# Mutations of an antibody Fv against Caenorhabditis remanei galectin

The target is a galectin from Caenorhabditis remanei.

Target sequence: MFLFFVFFSIFFEIHGKGISYPFSDNKLPRVVVLPQDNEKEPNTFIKEIDLEIGSEIQVVAYYSNRFELEILCSNVLACRPLHISIRPQEDAFVFNSMFQNGLFDIEERRKLVISKLSLFRFNIHIRENGYEVVLNDYWYKFYSHRMDFKLGTQFRVIGLVDVTEYAFFKTPE

Starting Fv, numbered sequentially within each chain (residues without a VH or VL label belong to the target): VH: EVQLVESGGGLVKPGGSLKLSCAASGFRFGTYTMSWVRQSPEKRLEWVAEVRAFETKAYYPDTLTGRFTISRDNAKNTLYLEMTSLRSEDTAMYYCASLRSFYEYWGQGTLVTVSA VL: DIVMTQSPSSLAVSVGEKVTMSCRSSQSLLNEDGGINLLAWFQQKPGQSPKMLIYWASTRDSGVPDRFTGSGSGTDFTLTISSVQAEDLAVYYCKQHLKGQTFGGGTKLEIK

Modelled complex:
């Protein structure tokens, strides 16, 4: 275990500086991010995204407490087309959107199905009518668009979470 | 490019045992759900076993519980199916399949024939 | 267990004709929020392994021609081929993945 963590830390430092992968075709995912070693402090992971119908965001992570996965508008527009809050104290996933006035809309809640400190994978697919969210290939949630998804320019994972892998697929289809 | 290559099929007598392998390449094996699906001579498809990413628990249909064991070796990028107490109705083409989100890919299959 | 029933078991059509085939489940395949039908359609050409055509009842997989359309919701689903081509000779299967995985018995499409 000790040697394993040291090895990953060194690899992350070298590889993280040289790799950025915002776009790919659908043949194979590209992995850009190594495990982070700061699970006890809040982390912020941010990537620029250019969303189209058919785009897909993939995240592999583990968490120790509350965190969020979000699509953010630009610096000029303080809105969040997609907000997914993982709340272990409430035993819930909480889906919502934040409008430009800084207010959230009506929550959509689902029972939490991921355990702390275990790896999980989210896949978020952009469709014409909403987001198709897949967790670990076996949990599915549709979330209707409440605003134009094209306003989303960044993807953020923030909280007591460690992102180990990230891929963005801007489908040519 | 995703590739799944099954092996280990063959002719076996009733009551015998067989272990199938599926070699995977072209993707991060440890983060995918892996499964076995078989196809009878009558072309009926039946899900046989599944092991999900990030879990140690295996899943089976009720009708096959106890005779078949799925396992994976993430270091070798290999999926296994151990079959015991084989019966003539287990004669089938056995396919390995992978799943990421809703993307499914199937191998070419390996034939198991259970015959006296 | 969820039982999947396909009909017809076989059919024969000429190139250019429209084909519909049915898949029915013993239970609704809508997920918890009622927005996703957990049903897929597969094509198996002679001598080949099955290949996914459609997932979540109506979404075509990458590279699948427009002539293939999935429709339906809940317990009743349809695959339509709007203008059959010679290369569409295959057996077509539906599959549920709400609880484990269960395949229908298949619909064999033959070209006259």
């Amino acid at each position: 275990m000790f040697l394993f963590f040291v090895f990953f830390s060194i690899f992350f430092e070298i590889h993280g500086k040289g790799i950025s992968y915002p776009f790919s075709d659908n043949k194979l995912p590209r992995v850009v991010v190594l495990p982070q070693d700061n699970e006890k402090e809040p982390n912020t992971f941010i990537k620029e995204i250019d969303l189209e119908i058919g785009s897909e965001i993939q995240v592999v992570a583990y968490y120790s407490n509350r965190f969020e996965l979000e699509i953010l508008c630009s610096n000029v527009l303080a809105c969040r087309p997609l907000h997914i809050s993982i709340r272990p104290q409430e035993d819930a996933f909480v889906f919502n959107s934040m409008f430009q006035n800084g207010l959230f809309d009506i929550e959509e809640r689902r029972k939490l199905v991921i355990s702390k400190l275990s790896l999980f994978r989210f896949n978020i697919h952009i469709r014409e009518n909403g987001y198709e969210v897949v967790l670990n290939d076996y949990w599915y949630k549709f979330y209707s668009h409440r605003m134009d998804f094209k306003l989303g320019t960044q993807f953020r994972v923030i909280g007591l979470v460690d992102v180990t892998e990230y891929a963005f697929f801007k489908t040519p289809e | 490019e995703v590739q799944l290559v099954e092996s280990g099929g063959g002719l076996v007598k009733p009551g015998g045992s067989l272990k199938l392998s599926c070699a995977a390449s072209g993707f991060r094996f440890g983060t995918y759900t892996m499964s076995w699906v078989r196809q009878s001579p009558e072309k009926r498809l039946e899900w046989v076993a599944e092991v999900r990413a990030f879990e140690t628990k295996a899943y089976y249909p009720d009708t096959l519980t106890g005779r078949f064991t799925i396992s994976r070796d993430n270091a070798k990028n290999t999926l296994y199916l151990e079959m015991t107490s084989l019966r003539s109705e287990d004669t089938a083409m056995y396919y390995c399949a992978s799943l990421r989100s809703f993307y499914e890919y199937w191998g070419q299959g390996t034939l198991v024939t259970v015959s006296a | 267990d969820i039982v999947m029933t396909q009909s017809p078991s076989s059919l024969a059509v000429s190139v250019g004709e429209k084909v519909t085939m049915s898949c029915r489940s013993s239970q609704s395949l809508l997920n918890e929020d009622g927005g996703i039908n957990l049903l897929a359609w597969f094509q198996q050409k002679p001598g080949q392994s099955p290949k996914m055509l459609i997932y979540w009842a109506s979404t075509r997989d990458s590279g699948v021609p427009d002539r293939f359309t999935g429709s339906g919701s809940g317990t009743d689903f349809t695959l339509t081929i709007s203008s059959v081509q010679a290369e569409d000779l295959a057996v077509y299967y539906c599959k549920q993945h709400l609880k484990g995985q269960t395949f229908g018995g298949g619909t064999k499409l033959e070209i006259k």

All structures and effects described here are computed, not measured, and real binding may differ.

## Step 1: VH T31D + VL Y55L

With VH T31D + VL Y55L, predicted affinity is essentially unchanged, and the starting design remains the parent sequence. VH D31 keeps the threonine's backbone hydrogen bond to R121 but brings a negative charge near E165. VL L55 has no hydroxyl and loses the hydrogen bond to R127. The Fv moves somewhat, and VH R100 loses its hydrogen bond to Q58. The contacts do not explain why these losses are tolerated.

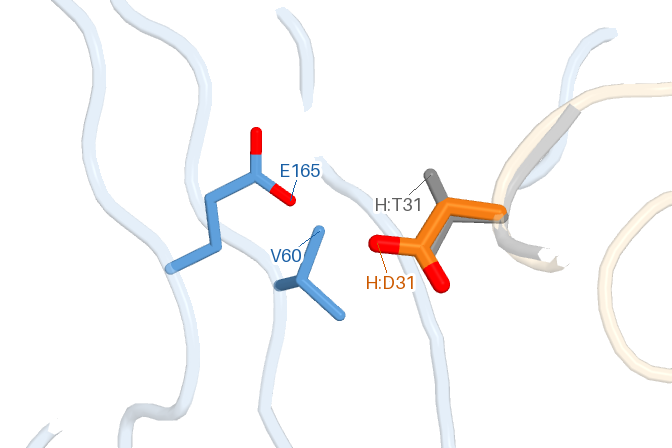
VH T31D near target V60 and E165, with the old binder overlaid on the new pose (old side chain gray, new orange, target blue). These views use one predicted model apiece and draw its polar contacts as dashes; the text goes by what most predictions agree on, which may be fewer bonds.

## Step 2: VH F54D + VL N31A

The modelled interface deteriorates sharply with VH F54D + VL N31A, and the pair is discarded. In the parent sequence, VH F54 rests against L119, F120 and R121, while VL N31 hydrogen-bonds to the Y140 backbone. The variant cannot be placed reliably. Aspartate is a poor substitute for a nonpolar ring and alanine has no side-chain hydrogen bond to offer, so either could be responsible.

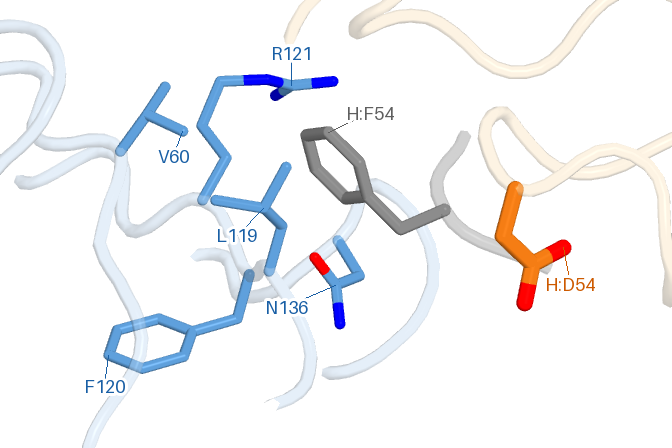
VH F54D overlaid on the earlier pose, with target V60, L119, F120, R121 and N136.

## Step 3: VH F54E + VL S62R

VH F54E + VL S62R is expected to reduce affinity greatly and is not retained. Again no dependable binding mode emerges. VL S62 has no stable target contact to lose, so suspicion falls on replacing the VH F54 ring with a carboxylate, even with R121 nearby.

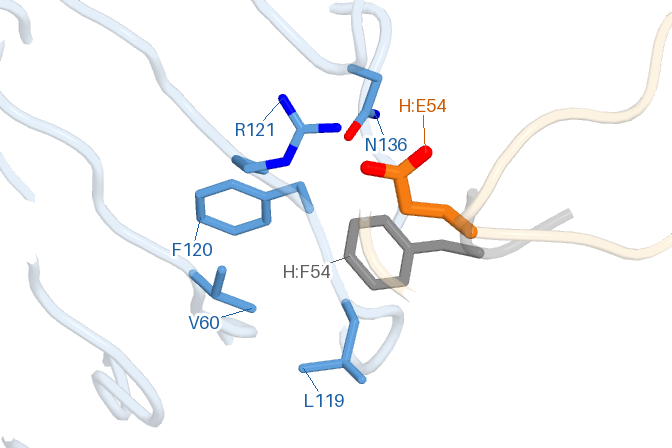
VH F54E overlaid on the earlier pose, with target V60, L119, F120, R121 and N136.

## Step 4: VH G26E + VH A53F

VH G26E + VH A53F leaves the modelled interface about as good as before, and the parent sequence stands. VH G26 only grazes L28, and the glutamate finds no lasting partner. Where VH A53 brushed R121, the phenylalanine lies against F120, R121 and N136. In the adjusted pose VH F102 gains contact with R127, but VH F54 loses F120 and R121. The new ring seems largely to take over its neighbour's role.

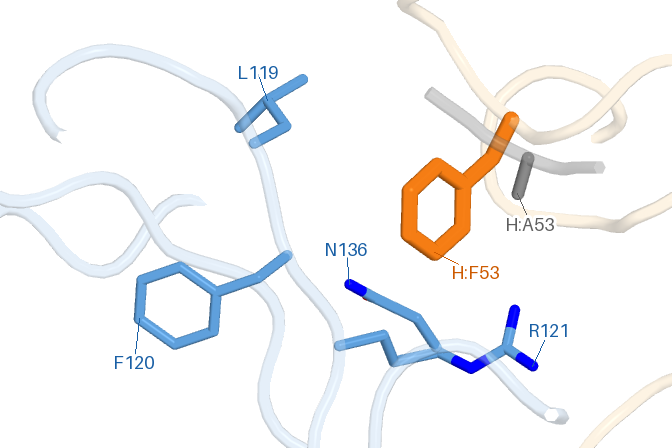
VH A53F with target L119, F120, R121 and N136.

## Step 5: VH F27L + VL L38I

Predicted affinity is higher with VH F27L + VL L38I, which becomes the parent sequence. VH F27 makes only marginal contact with L28, and the leucine has no persistent target contact. VL I38 sits against Y140, as leucine did. The contacts do not account for the gain, which may come from subtler changes in fit or loop shape.

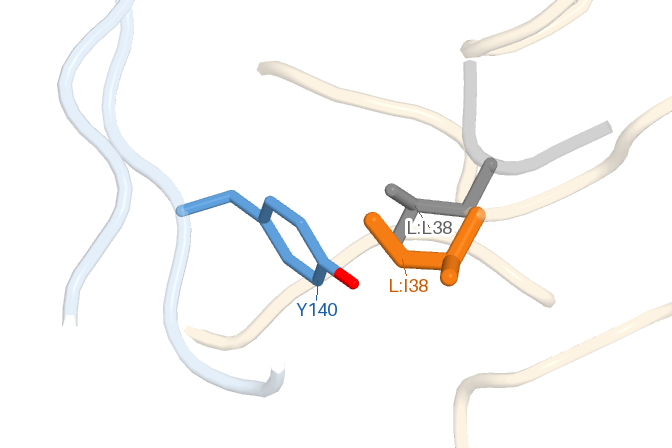
VL L38I beside target Y140.

## Step 6: VH F102R + VL T59R

The modelled interface improves with VH F102R + VL T59R, and both mutations enter the parent sequence. VH F102 lay against H125 and R127; the arginine keeps the H125 contact and adds a hydrogen bond to T171. VL T59 hardly reached E132, whereas the longer, positive arginine forms a salt bridge with it and lies alongside R127.

The Fv also resettles. VH Y103 meets E56 and VL E32 forms a salt bridge with R110, while VL D33 loses packing against R110 and VL I36 against K141. Both new arginines are near the positive R127, but the added polar interactions apparently outweigh any repulsion.

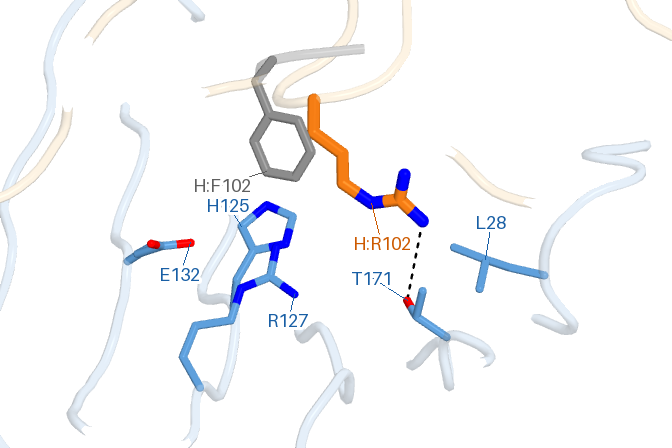
VH F102R with target L28, H125, R127, E132 and T171.

## Step 7: VH T33Y + VL Y55E

Predicted affinity is far lower for VH T33Y + VL Y55E, which yields no reliable complex and is dropped. In the parent sequence, VH T33 hydrogen-bonds to D137 and touches Y138, and VL Y55 hydrogen-bonds to R127. Step 1 tolerated the loss of the latter bond, so crowding by the new VH tyrosine or a poorly accommodated VL glutamate is a likelier cause.

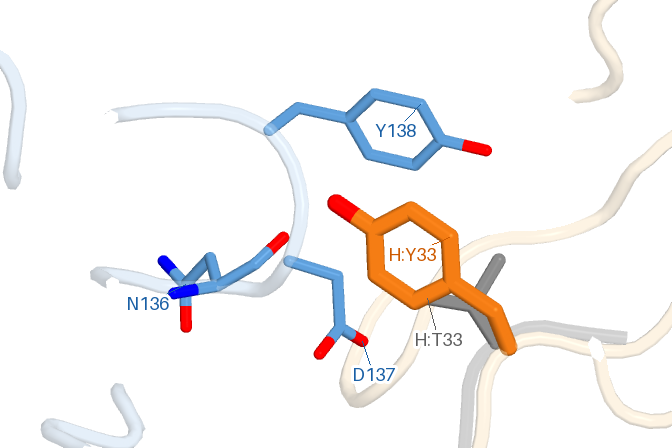
VH T33Y overlaid on the earlier pose, with target N136, D137 and Y138.

## Step 8: VH R28M + VH R52L

Under VH R28M + VH R52L the modelled interface deteriorates markedly, so neither is kept. VH M28 still touches E165 but, being neutral, loses the salt bridge. VH L52 preserves contact with Y138. The Fv repositions: VH Y103 trades E56 for H125, and VL N31 loses its packing against Y140. A new salt bridge from VH R102 to E132 does not appear to compensate.

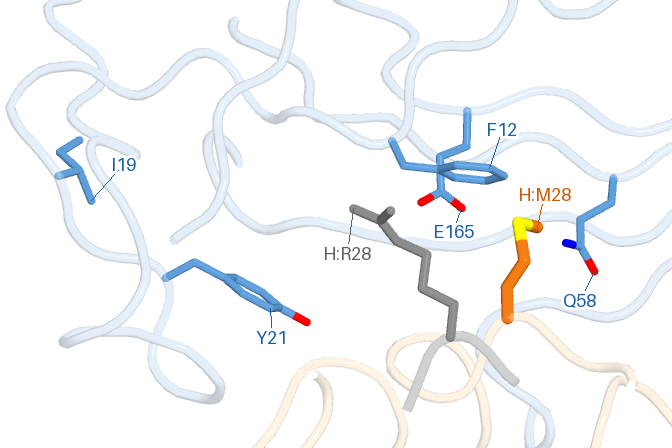
VH R28M with target F12, I19, Y21, Q58 and E165.

## Step 9: VL D61Q + VL S62T

VL D61Q + VL S62T has little effect on predicted affinity and is not carried forward. VL position 61 stays clear of the target, and VL T62 gives up only the serine's faint contact with T171 and P172. A change in pose separates VH T33 from Y138 and VH Y103 from E56, suggesting that these contacts are dispensable.

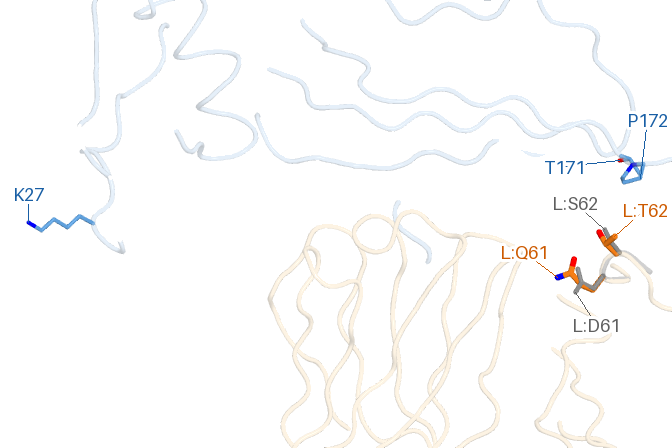
VL D61Q and VL S62T with target K27, T171 and P172.

## Step 10: VH R52Y + VH A53K

A large drop in predicted affinity follows VH R52Y + VH A53K, and the parent sequence is retained. VH R52 had rested on Y138, with VH A53 just reaching R121 and D137; the variant has no trustworthy placement. Step 4 accommodated phenylalanine at VH position 53, so a lysine's charge near R121 or the altered shape at VH position 52 is more plausible than bulk at VH position 53 alone.

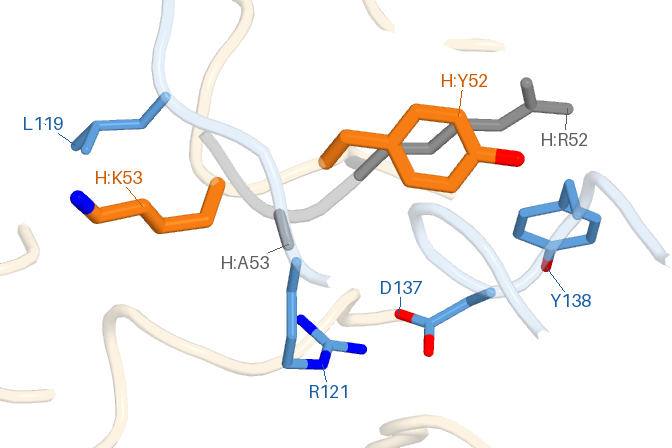
VH R52Y and VH A53K overlaid on the earlier pose, with target L119, R121, D137 and Y138.

## Step 11: VH F54A + VL D33I

VH F54A + VL D33I is expected to reduce affinity substantially and is set aside. The Fv adopts a different binding mode. VH A54 touches V60 and E165, no longer covering L119, F120 and R121. VL I33 contacts R110 and W139, but forfeits the aspartate's salt bridges to R110 and K141 and its hydrogen bond to the F142 backbone. Both chains probably lose an anchor.

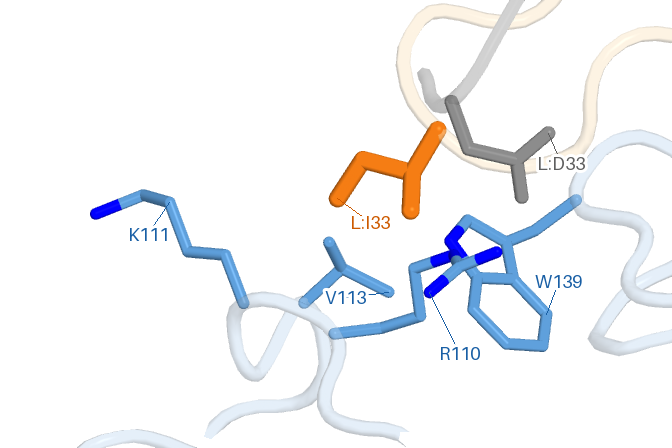
VL D33I with target R110, K111, V113 and W139, the old binder overlaid on the new pose.

## Step 12: VH E50D + VL N31H

Predicted affinity falls steeply with VH E50D + VL N31H, and the pair is rejected. The shorter VH D50 keeps the hydrogen bond to Y138 but not the packing. VL H31 lies against W139 and Y140 without the asparagine's hydrogen bond to the Y140 backbone. Neighbouring VL E32 and VL D33 lose packing against R110 and K141 respectively, suggesting that the whole loop sits less well.

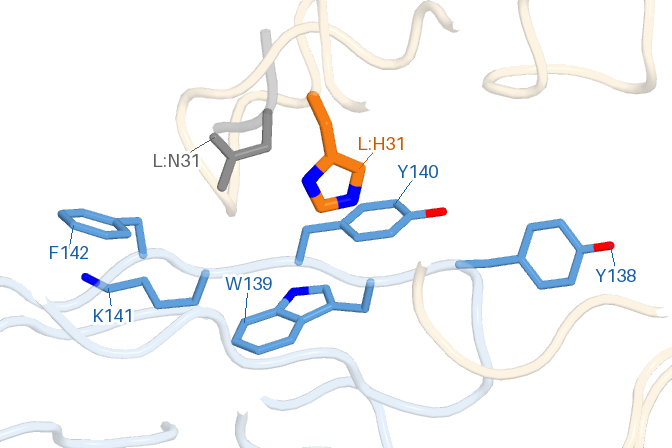
VL N31H with target Y138, W139, Y140, K141 and F142.

## Step 13: VH Y103R + VL N31R

The modelled interface deteriorates severely with VH Y103R + VL N31R, which is also left behind. VH R103 abandons the tyrosine's hydrogen bond and packing with E56 and only skims P172. VL R31 touches Y140 but loses the hydrogen bond to its backbone, and VL D33 loses its own to the F142 backbone. Since step 9 tolerated separating VH Y103 from E56, the disturbed VL loop may matter more.

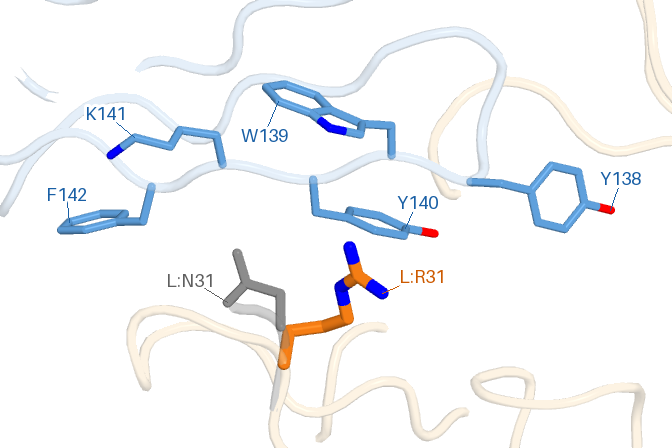
VL N31R with target Y138, W139, Y140, K141 and F142.

## Step 14: VH F54H + VL I38V

For VH F54H + VL I38V, predicted affinity is much lower, and the parent sequence is unchanged. The smaller, more polar VH H54 retains V60, L119 and R121 but loses F120. VL V38, one carbon shorter, no longer holds Y140. As the Fv moves, VH T33 and VH E50 lose packing against Y138, although VH R100 gains F169. Both sites seem sensitive to reduced nonpolar surface, but their effects cannot be separated.

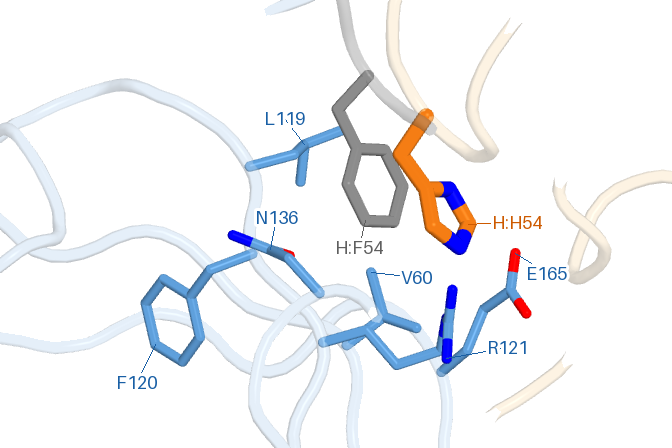
VH F54H with target V60, L119, F120, R121, N136 and E165.

## Step 15: VH S101F + VL I38Y

VH S101F + VL I38Y is expected to reduce affinity drastically and is not adopted. The variant gives no credible bound structure. VH S101 had fitted against N123, hydrogen-bonding to H125 and, through its backbone, to D137, while VL I38 lay against Y140. Aromatic rings may overfill either site, and phenylalanine also removes the serine hydroxyl.

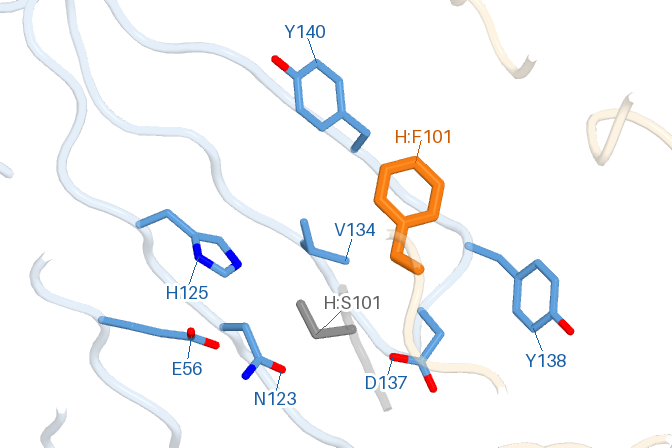
VH S101F with target E56, N123, H125, V134, D137, Y138 and Y140.

## Step 16: VH Y105Q + VL R59T

With VH Y105Q + VL R59T the modelled interface deteriorates considerably, so the parent sequence is kept. Neither residue at VH position 105 makes lasting target contact. Restoring VL T59 removes the E132 salt bridge and leaves only a glancing contact with R127. Elsewhere, VL H97 loses Y138 and VH R100 gains F169. The result fits a useful role for VL R59, though VH Y105 may support its loop indirectly.

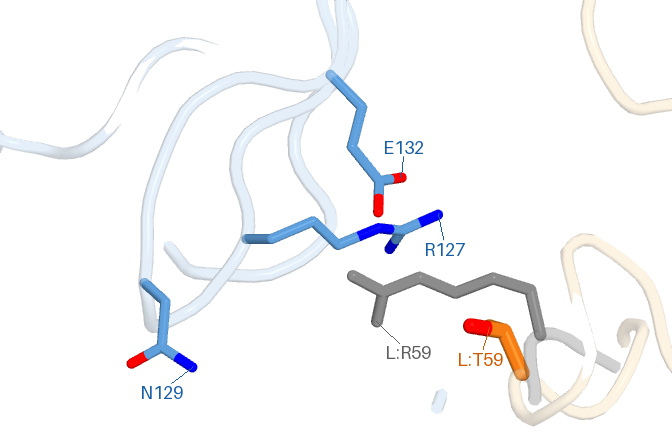
VL R59T with target R127, N129 and E132.

## Final design and target preferences

The best design comes from step 6 and carries VH F27L + VH F102R + VL L38I + VL T59R. Its interface is confidently modelled, and its predicted affinity is far higher than that of the starting Fv.

Final sequence: VH: EVQLVESGGGLVKPGGSLKLSCAASGLRFGTYTMSWVRQSPEKRLEWVAEVRAFETKAYYPDTLTGRFTISRDNAKNTLYLEMTSLRSEDTAMYYCASLRSRYEYWGQGTLVTVSA VL: DIVMTQSPSSLAVSVGEKVTMSCRSSQSLLNEDGGINILAWFQQKPGQSPKMLIYWASRRDSGVPDRFTGSGSGTDFTLTISSVQAEDLAVYYCKQHLKGQTFGGGTKLEIK

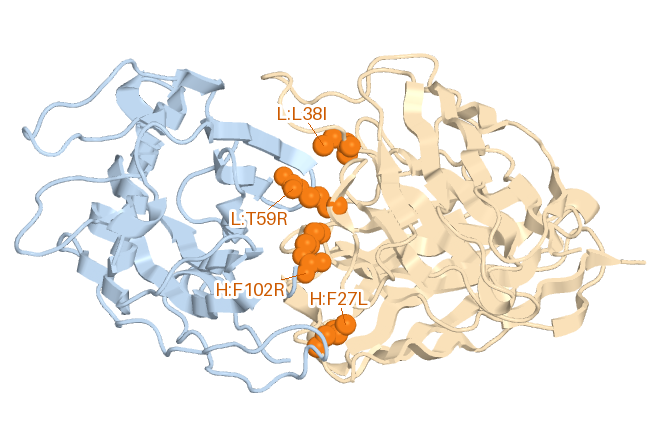
The final complex, with the target pale blue, the binder pale orange and side chains that differ from the start as orange spheres.

Because the mutations come in pairs, preferences at single positions are inferences. The predictions favor a large nonpolar ring at VH F54, covering V60, L119, F120 and R121, and a medium-sized aliphatic residue at VL I38 against Y140, which VL I36, VL W56 and VL H97 also contact. Compact polar residues appear to suit VH T33 by D137, VH S101 by H125 and VL N31 by the Y140 backbone. VH E50 and VH R52 offer long side chains to Y138.

The favored charges complement the target: VL E32 faces R110, VL D33 faces R110 and K141, and arginines at VH 28, VH 100 and VL 59 pair with E165, E56 and E132 respectively. VH R102 reaches H125 and T171.

The predictions disfavor variants that shrink or charge VH F54, replace VL N31, put aromatic bulk at VH 33, VH 101 or VL 38, or remove the salt bridges of VH R28, VL D33 or VL R59. Peripheral positions such as VH 26, VL 61 and VL 62 tolerate some change but show no predicted gain.